Designing an antibody against adenovirus Early 4 ORF4 protein

The target is the Early 4 ORF4 protein of human adenovirus C serotype 2: MVLPALPAPPVCDSQNECVGWLGVAYSAVVDVIRAAAHEGVYIEPEARGRLDALREWIYYNYYTERAKRRDRRRRSVCHARTWFCFRKYDYVRRSIWHDTTTNTISVVSAHSVQ

The starting antibody Fv, numbered sequentially along each chain: VH: EVQLVESGAEVKKPGSSVKVSCKASGGTSNAYFLSWVRQAPGQGLEWMGRIFVYFGVTRYAQKFQGRVTITADESTSTAYMELSSLRSEDTAVYYCARTRFSEEGVKTEYWGQGTTVTVSS VL: QSALTQPASVSGSLGQSVTISCTGTSSDIGDYDFVSWYQQHPGKAPNLMIYDTNRASGVSNRFSGSKSGNTASLTISGLQAEDEADYYCSSFNDNDEEVFGGGTKLTVL

Computed backbone of the complex, before any changes:
């Protein structure tokens, strides 16, 4: 079976777009975890730790930065904090792999997935 | 079952530092925030800062910026809060607490027993 | 900057209901901001009662949370003697700092 994929981060034109995309990333992480549980996919402990950390960390950043959306300041790129969150997301996204032969999600080295 | 156990009471002189530890047990991951909250005698709760344990990223209340350092040691499941340049008004009970963020809300569900720090000459 | 305002004290008779308010500025409490409620008995650590409008695990259904505009409310029905405690609300300010209300002492008459 094929689990939903973690999408690559887009290039955002403003902080508001980047924060909106944190919501998309959060949903994607939740969907992977839920689909794996529903389909009986084994998630190895280190991969589970990374997915759990992303879920928590992305939602925290989404929540705290979303409140600031009432601020009407305009920016042409994401804030540094939001980019840091995207970097962590992309690192984890590239580091996990679903082996359909063993029905297992595991961590692979970032070097091997480049 | 998550449990948080803090280090023992401390008596400190003004100008010194204190480092309170908070050992976690019973959890299955480091995917949580550990918050530090203090309470001076007869006063309300005051948030000092938090660390996201998995990534080691901290946030400090502006009032304590420059005086507080929060760290975590994943290998021992122990977090630390260090407060420097102590004054008598830093006399308080210091709590560590585990905070989780989700679309359902912010849950600070597990608390340490509190560490009494007394600052007196 | 942001502050959460609670009444200093509230009282009610055994078996009645009381409501404790927590009011912030629009930057602290709004449609998208979470508020949590804690109960604290003397000499004890705070105990999570409500996160947003949900009861924490093991908390009696006598406790309920609601939110409207800039105000969150904790309602305790069927007051019992053990409900006599200090109650704190919390949320986040615009600087990503957690803030607590000043606390409300509930007296059960």
């Amino acid at each position: 079976m094929v689990l939903p994929a973690l999408p690559a981060p887009p290039v955002c034109d403003s902080q508001n777009e980047c924060v909106g995309w944190l919501g998309v990333a959060y949903s994607a992480v939740v969907d992977v975890i839920r689909a794996a549980a529903h389909e009986g996919v084994y998630i190895e402990p280190e991969a589970r730790g990374r997915l759990d950390a992303l879920r928590e960390w992305i939602y925290y950043n989404y929540y705290t930065e979303r409140a600031k959306r009432r601020d009407r300041r305009r920016r042409s790129v994401c804030h540094a904090r939001t980019w840091f969150c995207f970097r962590k997301y992309d690192y984890v996204r590239r580091s996990i792999w679903h082996d359909t032969t063993t029905n297992t999600i595991s961590v692979v080295s970032a070097h091997s997935v480049q | 079952e998550v449990q948080l156990v803090e280090s023992g009471a401390e008596v400190k002189k003004p100008g010194s530092s204190v480092k309170v530890s908070c050992k976690a047990s019973g959890g299955t991951s480091n995917a949580y925030f550990l918050s530090w909250v203090r309470q001076a005698p007869g006063q309300g709760l005051e948030w000092m800062g938090r660390i996201f344990v998995y990534f080691g990223v901290t946030r400090y209340a502006q009032k304590f910026q420059g005086r507080v350092t929060i760290t975590a040691d994943e290998s021992t499941s122990t977090a630390y809060m260090e407060l420097s340049s102590l004054r008598s008004e830093d006399t308080a009970v210091y709590y560590c607490a585990r905070t989780r963020f989700s679309e359902e809300g912010v849950k600070t569900e597990y608390w340490g027993q509190g560490t009494t720090v007394t600052v007196s000459s | 900057q942001s502050a959460l305002t609670q009444p200093a004290s509230v009282s009610g008779s055994l078996g009645q209901s009381v409501t404790i308010s927590c009011t912030g500025t629009s930057s602290d409490i709004g449609d998208y901001d979470f508020v949590s409620w804690y109960q604290q008995h003397p000499g004890k650590a705070p105990n999570l009662m409500i996160y947003d409008t949900n009861r924490a695990s093991g908390v009696s259904n006598r406790f309920s949370g609601s939110k409207s505009g800039n105000t969150a409310s904790l309602t305790i029905s069927g007051l019992q003697a053990e409900d006599e405690a200090d109650y704190y609300c919390s949320s986040f300010n615009d600087n990503d700092e957690e803030v607590f209300g000043g606390g409300t002492k509930l007296t059960v008459l």

Every structure and every shift in binding described here is a computed prediction rather than a measurement.

Problem: How does a variant with glycine in place of heavy Phe52 and glutamate in place of light Tyr32 compare with the starting sequence in affinity?

Solution: It is predicted to fall far short and is dropped. Heavy Phe52 originally rests against target Ala53, Glu56 and Trp57, and light Tyr32 against target Arg66. The variant cannot be placed reliably on the target. Lost aromatic packing is a plausible cause, though the two changes are not separated.

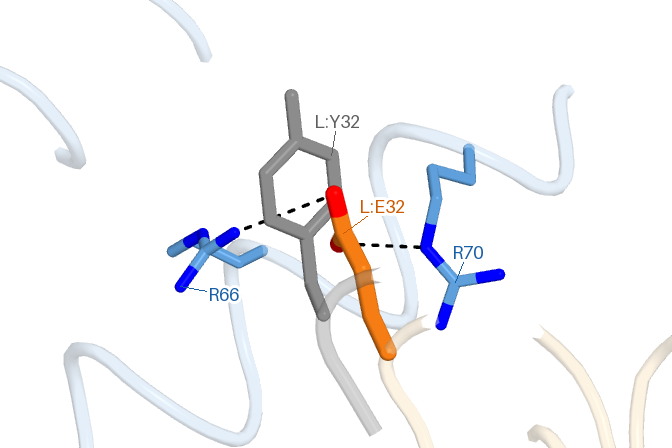
Glutamate in place of light Tyr32, with the old side chain gray, the new one orange, and target Arg66 and Arg70 blue. The close-ups each come from a single predicted structure, whose polar contacts are dashed; the text follows the consensus of the predictions, so the two can differ.

Problem: Does a variant with tryptophan in place of light Ser27 retain less affinity than the parent sequence?

Solution: No, it is predicted to hold more, and it becomes the parent sequence. Neither residue makes a consistent target contact in this comparison, so the contacts leave the gain unexplained.

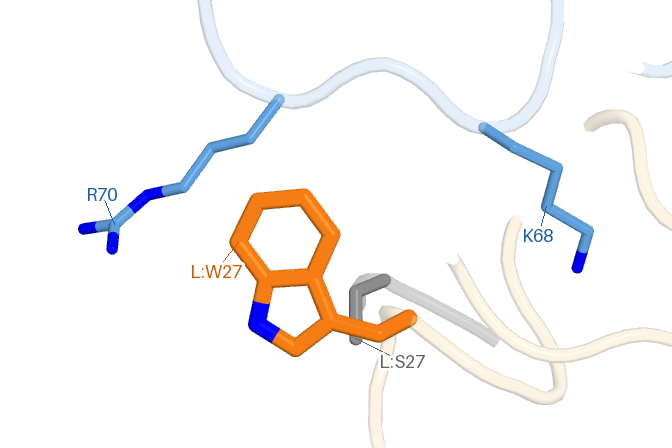
Tryptophan in place of light Ser27, with target Lys68 and Arg70.

Problem: Do tyrosine in place of heavy Phe55 and isoleucine in place of heavy Val57 help or hurt?

Solution: They help predicted binding, and both are carried forward. Heavy position 55 keeps target Trp57 and Lys88 while trading Val92 for Ala53. Heavy position 57 stays against target Trp57 and Phe84. Slightly larger side chains may fill this largely hydrophobic patch better, but neither change can be credited alone.

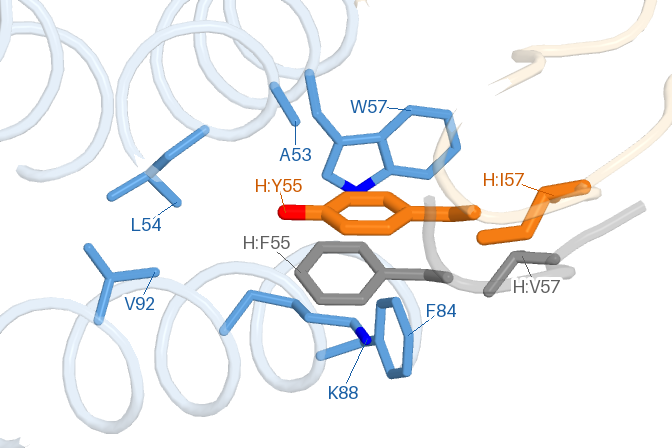
Tyrosine in place of heavy Phe55 and isoleucine in place of heavy Val57, with target Ala53, Trp57, Phe84 and Lys88.

Problem: Do glutamine in place of light Tyr32 and asparagine in place of light Asp33 improve binding?

Solution: No, the prediction is roughly neutral, and the parent sequence stays. Glutamine keeps the packing against target Arg66 and adds a hydrogen bond to it. Asparagine gives up a salt bridge to target Arg69 and only grazes Tyr63. Gain and loss may cancel, or both may be minor.

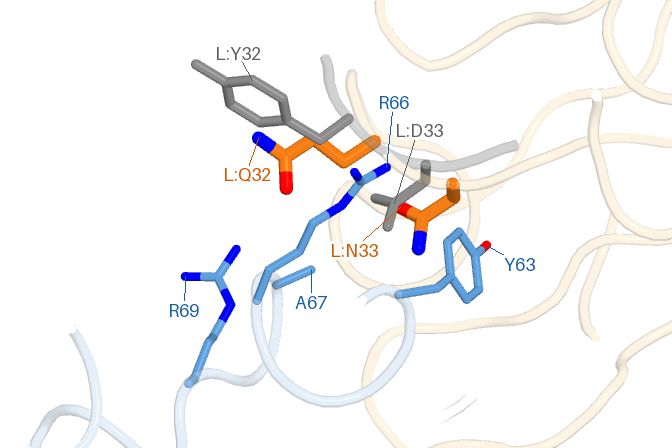
Glutamine in place of light Tyr32 and asparagine in place of light Asp33, with target Tyr63, Arg66 and Arg69.

Problem: Should leucine in place of light Phe92 and serine in place of light Asp94 go into affinity maturation?

Solution: They are optional; predicted binding seems unaffected, and the pair is set aside. Leucine loses the ring's packing against target Tyr63 and just brushes Thr64. Serine forms a backbone hydrogen bond with target Lys68, which aspartate hardly reaches, perhaps compensating.

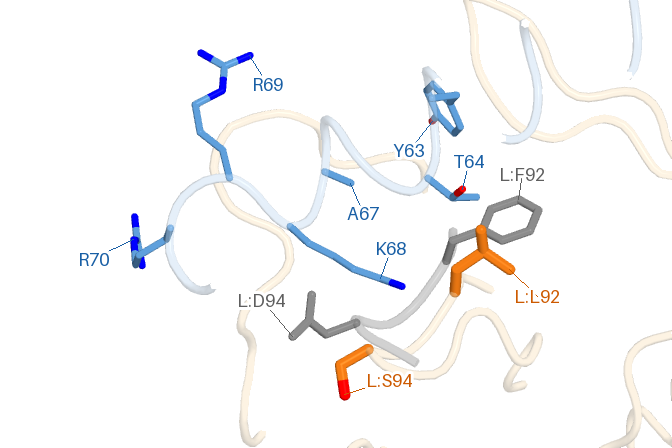
Leucine in place of light Phe92 and serine in place of light Asp94, with target Tyr63, Thr64 and Lys68.

Problem: Does serine in place of light Asp94, on its own, damage the interface?

Solution: No, binding is expected to hold, and the parent sequence stands. Aspartate only skims target Ala67, Lys68 and Arg70, and serine only Lys68, so there is probably little to lose.

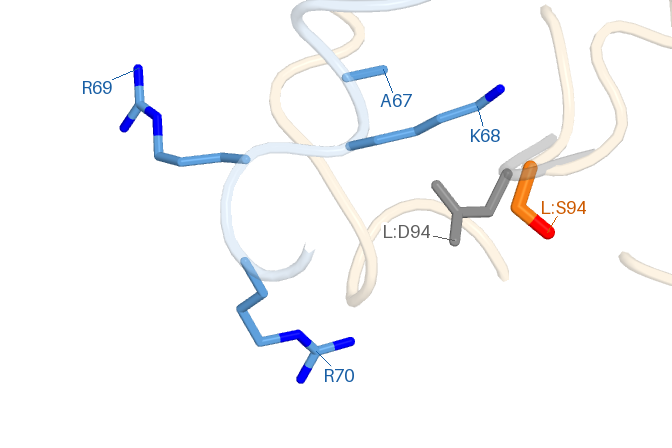
Serine in place of light Asp94, with target Ala67, Lys68 and Arg70.

Problem: How does a variant with glutamine in place of light Tyr32 and serine in place of light Asp94 compare with the parent sequence?

Solution: It matches closely in predicted affinity and is not adopted. Packing against target Arg66 disappears, and both new residues make only glancing contacts. That packing appears dispensable, which points toward heavy Phe52 in the first variant's loss, although glutamate's charge could also matter there.

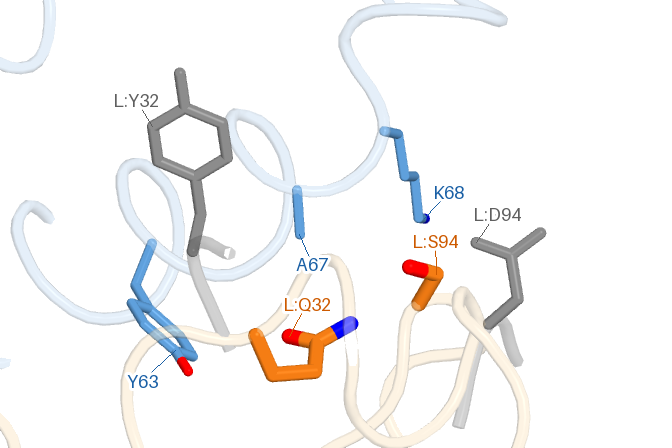
Glutamine in place of light Tyr32 and serine in place of light Asp94, with the old binder overlaid on the new pose beside target Tyr63, Ala67 and Lys68.

Problem: Does a variant with glutamine in place of heavy Arg100 and tryptophan in place of heavy Glu103 retain less affinity?

Solution: Yes, it is predicted to retain far less and is discarded. Glutamine removes a like-charge pairing with target Arg55 but also the salt bridge to Glu56, and heavy Phe33 and Phe101 lose their contacts with that glutamate too. Tryptophan gives up a hydrogen bond to target Tyr26 while adding contacts with Tyr62 and Tyr63. Losing the hold on target Glu56 may be decisive, but neither change is tested alone.

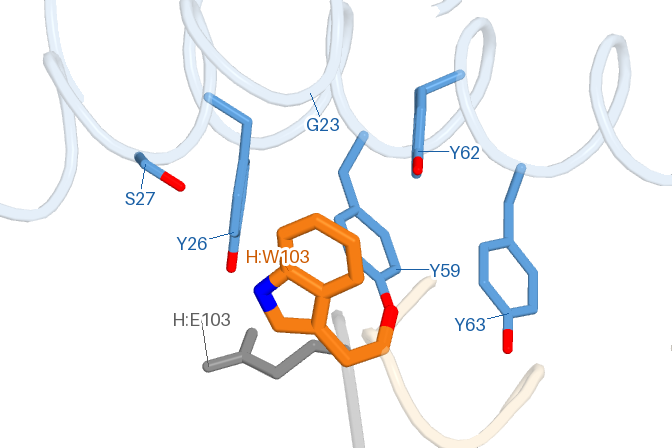
Tryptophan in place of heavy Glu103, with target Tyr26, Tyr59, Tyr62 and Tyr63.

Problem: Does asparagine in place of light Asp33, by itself, help or hurt?

Solution: Neither, by prediction, so the parent sequence remains. The salt bridge to target Arg69 gives way to faint contact with Tyr63 and Ala67. A charge pair on a target loop may be worth little if water competes for both partners.

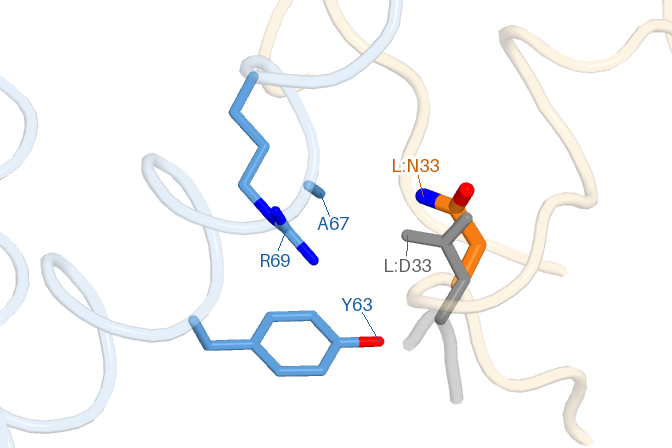
Asparagine in place of light Asp33, with target Tyr63, Ala67 and Arg69.

Problem: Does glutamine in place of light Tyr32 improve binding when made alone?

Solution: No, it is computed to be roughly neutral and is left out. Glutamine lies against target Arg66 as tyrosine does, and adds hydrogen bonds to Arg66 and Arg69. These may merely replace bonds to water.

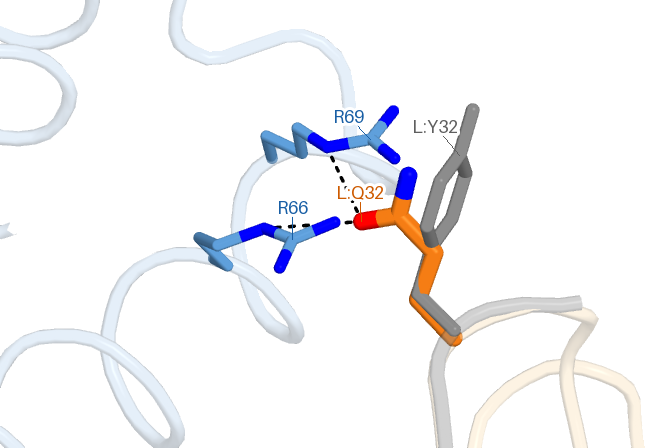
Glutamine in place of light Tyr32, with target Arg66 and Arg69.

Problem: Should serine in place of heavy Ala31 go into affinity maturation?

Solution: It is optional; modelled binding seems unaffected, and alanine stays. Both residues fit against target Asp52 and Ala53, and serine adds a hydrogen bond to the latter's backbone. Their similar size probably preserves the fit.

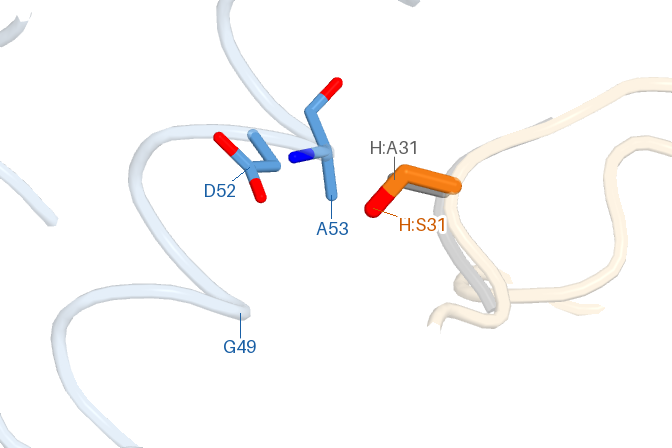
Serine in place of heavy Ala31, with target Gly49, Asp52 and Ala53.

Problem: Do methionine in place of heavy Tyr54 and leucine in place of heavy Tyr55 damage the interface?

Solution: Yes, predicted binding suffers severely, and both tyrosines stay. Heavy Tyr54 covers target Gly49 and Ala53, while heavy Tyr55 meets target Ala53, Trp57 and Lys88. The variant has no dependable bound arrangement. Hydrophobicity alone seems insufficient, and at least one position may need a flat ring.

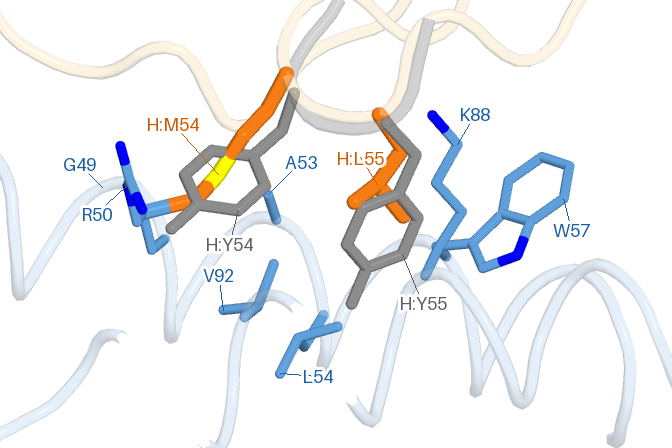
Methionine in place of heavy Tyr54 and leucine in place of heavy Tyr55, with the old binder overlaid on the new pose beside target Gly49, Ala53, Trp57 and Lys88.

Problem: How does a variant with threonine in place of heavy Tyr54 compare with the parent sequence?

Solution: Its predicted affinity falls short, and it is dropped. Threonine keeps target Ala53 but no longer reaches Gly49. Such small residues leave a shallow stretch of helix that a broad ring probably covers better.

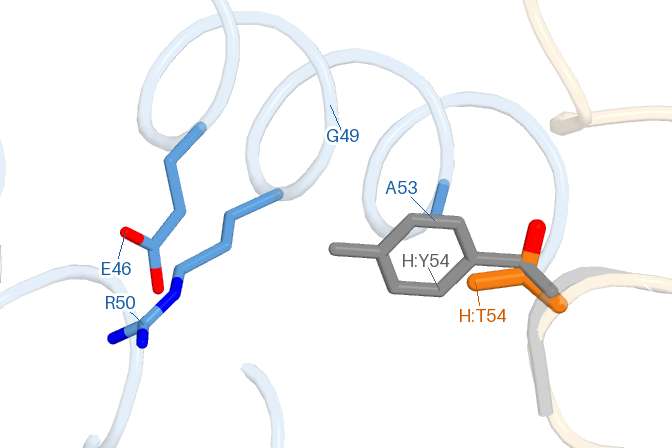
Threonine in place of heavy Tyr54, with target Gly49, Arg50 and Ala53.

Problem: Does a variant with asparagine in place of light Asp33 and leucine in place of light Phe92 retain less affinity?

Solution: No, it is predicted to hold slightly more and becomes the parent sequence. Asparagine exchanges the salt bridge to target Arg69 for a hydrogen bond to Tyr63, and leucine keeps the packing against that tyrosine. Each change appears earlier in a neutral variant, so the small gain may depend on combining them.

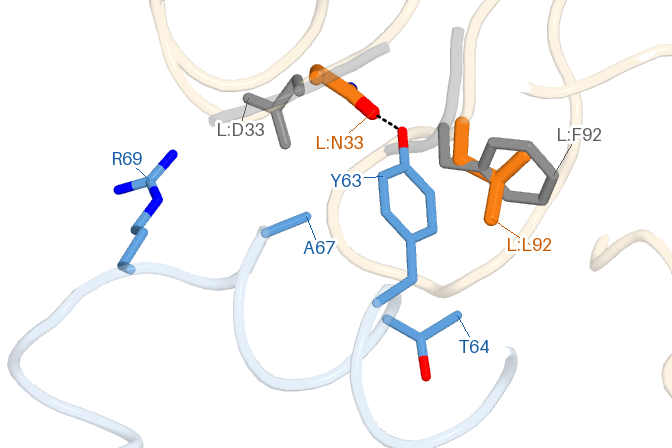
Asparagine in place of light Asp33 and leucine in place of light Phe92, with target Tyr63 and Arg69.

Problem: Do methionine in place of heavy Ser102 and valine in place of light Phe34 help or hurt?

Solution: Neither, in the prediction, and they are not kept. Heavy position 102 loses its backbone hydrogen bond to target Tyr59, and light position 34 goes from packing and bonding with target Tyr63 to grazing it. New light chain contacts with target Arg69 and Arg70 may offset these losses.

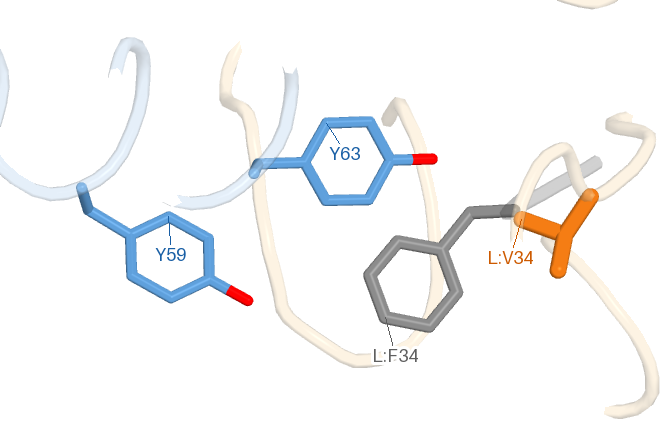
Valine in place of light Phe34, with target Tyr59 and Tyr63.

Problem: Does tyrosine in place of heavy Ala31 improve binding?

Solution: No, it makes predicted binding far worse and is rejected. Alanine sits against target Asp52 and Ala53, whereas the tyrosine variant finds no convincing placement. Since serine is tolerated, the likely explanation is too little room for a ring.

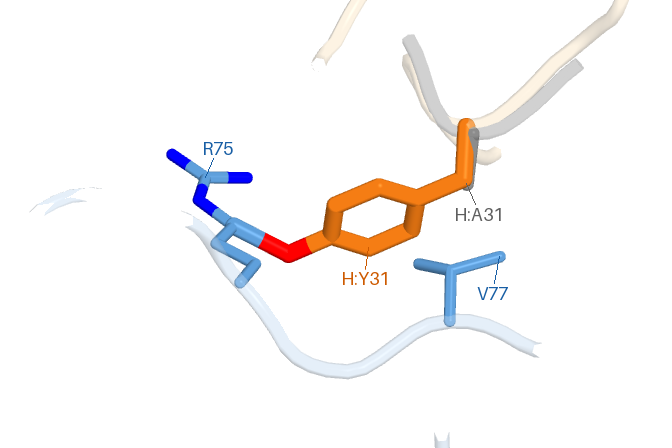
Tyrosine in place of heavy Ala31, with the old binder overlaid on the new pose beside target Arg75 and Val77.

Problem: Should threonine in place of heavy Ser102 and aspartate in place of light Asn33 go into affinity maturation?

Solution: They are optional; computed binding seems unaffected, and the parent sequence stands. Threonine preserves the backbone hydrogen bond to target Tyr59. Aspartate loses the hydrogen bond to target Tyr63, suggesting that this bond is not essential.

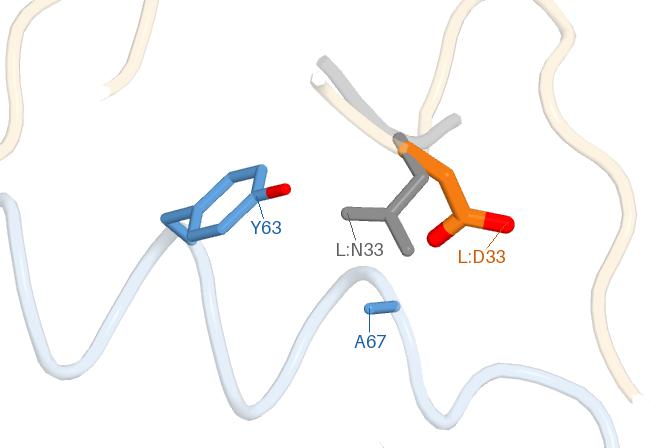
Aspartate in place of light Asn33, with target Tyr63 and Ala67.

Problem: Do lysine in place of heavy Ile57 and phenylalanine in place of heavy Glu103 damage the interface?

Solution: Yes, binding is expected to suffer, and neither is kept. Lysine still meets target Trp57 and Phe84 but brings a charge to a hydrophobic patch. Phenylalanine adds a backbone hydrogen bond to target Tyr59 but loses Tyr26. Either could be responsible, though both variants with an aromatic at heavy position 103 lose ground.

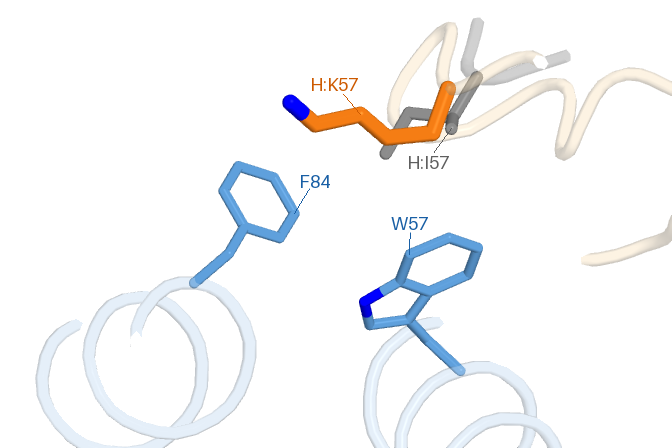
Lysine in place of heavy Ile57, with target Trp57 and Phe84.

Problem: How does a variant with tyrosine in place of heavy Phe101 compare with the parent sequence?

Solution: It falls short in predicted affinity, so phenylalanine stays. Both rings nestle among target Tyr59, Tyr60 and Tyr63, so these contacts do not explain the loss. Burying a hydroxyl without a partner is one possible cost.

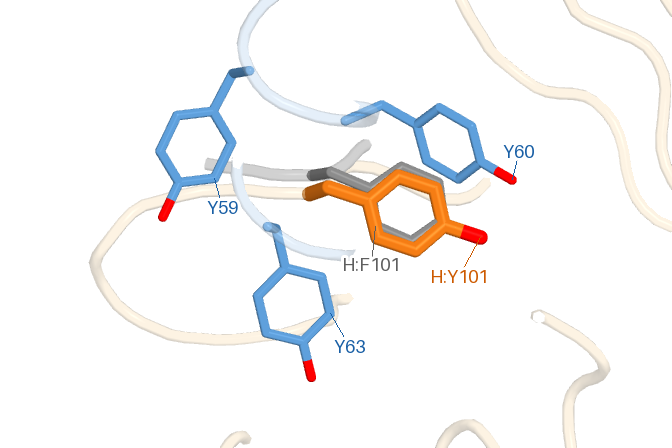
Tyrosine in place of heavy Phe101, with target Tyr59, Tyr60 and Tyr63.

The best design overall carries heavy Tyr55 and Ile57 with light Trp27, Asn33 and Leu92, and is predicted to bind far better than the start. Its sequence is: VH: EVQLVESGAEVKKPGSSVKVSCKASGGTSNAYFLSWVRQAPGQGLEWMGRIFVYYGITRYAQKFQGRVTITADESTSTAYMELSSLRSEDTAVYYCARTRFSEEGVKTEYWGQGTTVTVSS VL: QSALTQPASVSGSLGQSVTISCTGTSWDIGDYNFVSWYQQHPGKAPNLMIYDTNRASGVSNRFSGSKSGNTASLTISGLQAEDEADYYCSSLNDNDEEVFGGGTKLTVL

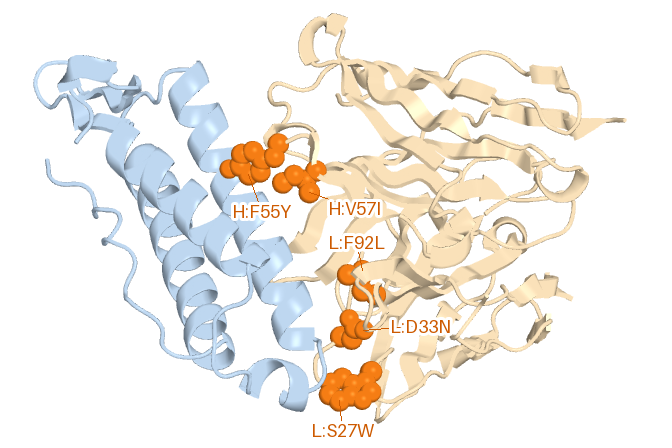
The whole final complex, with the target pale blue, the binder pale orange and the side chains that differ from the start as orange spheres.

The predictions favor aromatic cover along the target helix from Gly49 to Tyr63, supplied by heavy Phe33, Phe52, Tyr54, Tyr55 and Phe101, with hydrophobic heavy Ile57 against target Trp57 and Phe84. They also favor a small residue at heavy position 31, and keeping heavy Arg100, which pairs with target Glu56, together with heavy Glu103.

In the light chain they favor Trp27, which in the final model lies against target Ala67, Lys68 and Arg69, and more weakly light Asn33 with Leu92 around target Tyr63. Light position 32 tolerates glutamine and light position 94 serine, but an extra hydrogen bond does not guarantee better predicted binding.

The predictions argue against a bulky residue at heavy position 31, a short one at heavy 54 and a ring hydroxyl at heavy 101. On the less direct evidence of paired changes, they also discourage removing the rings at heavy 52 and 55, placing a charge at heavy 57, giving up heavy Arg100 or putting an aromatic at heavy 103.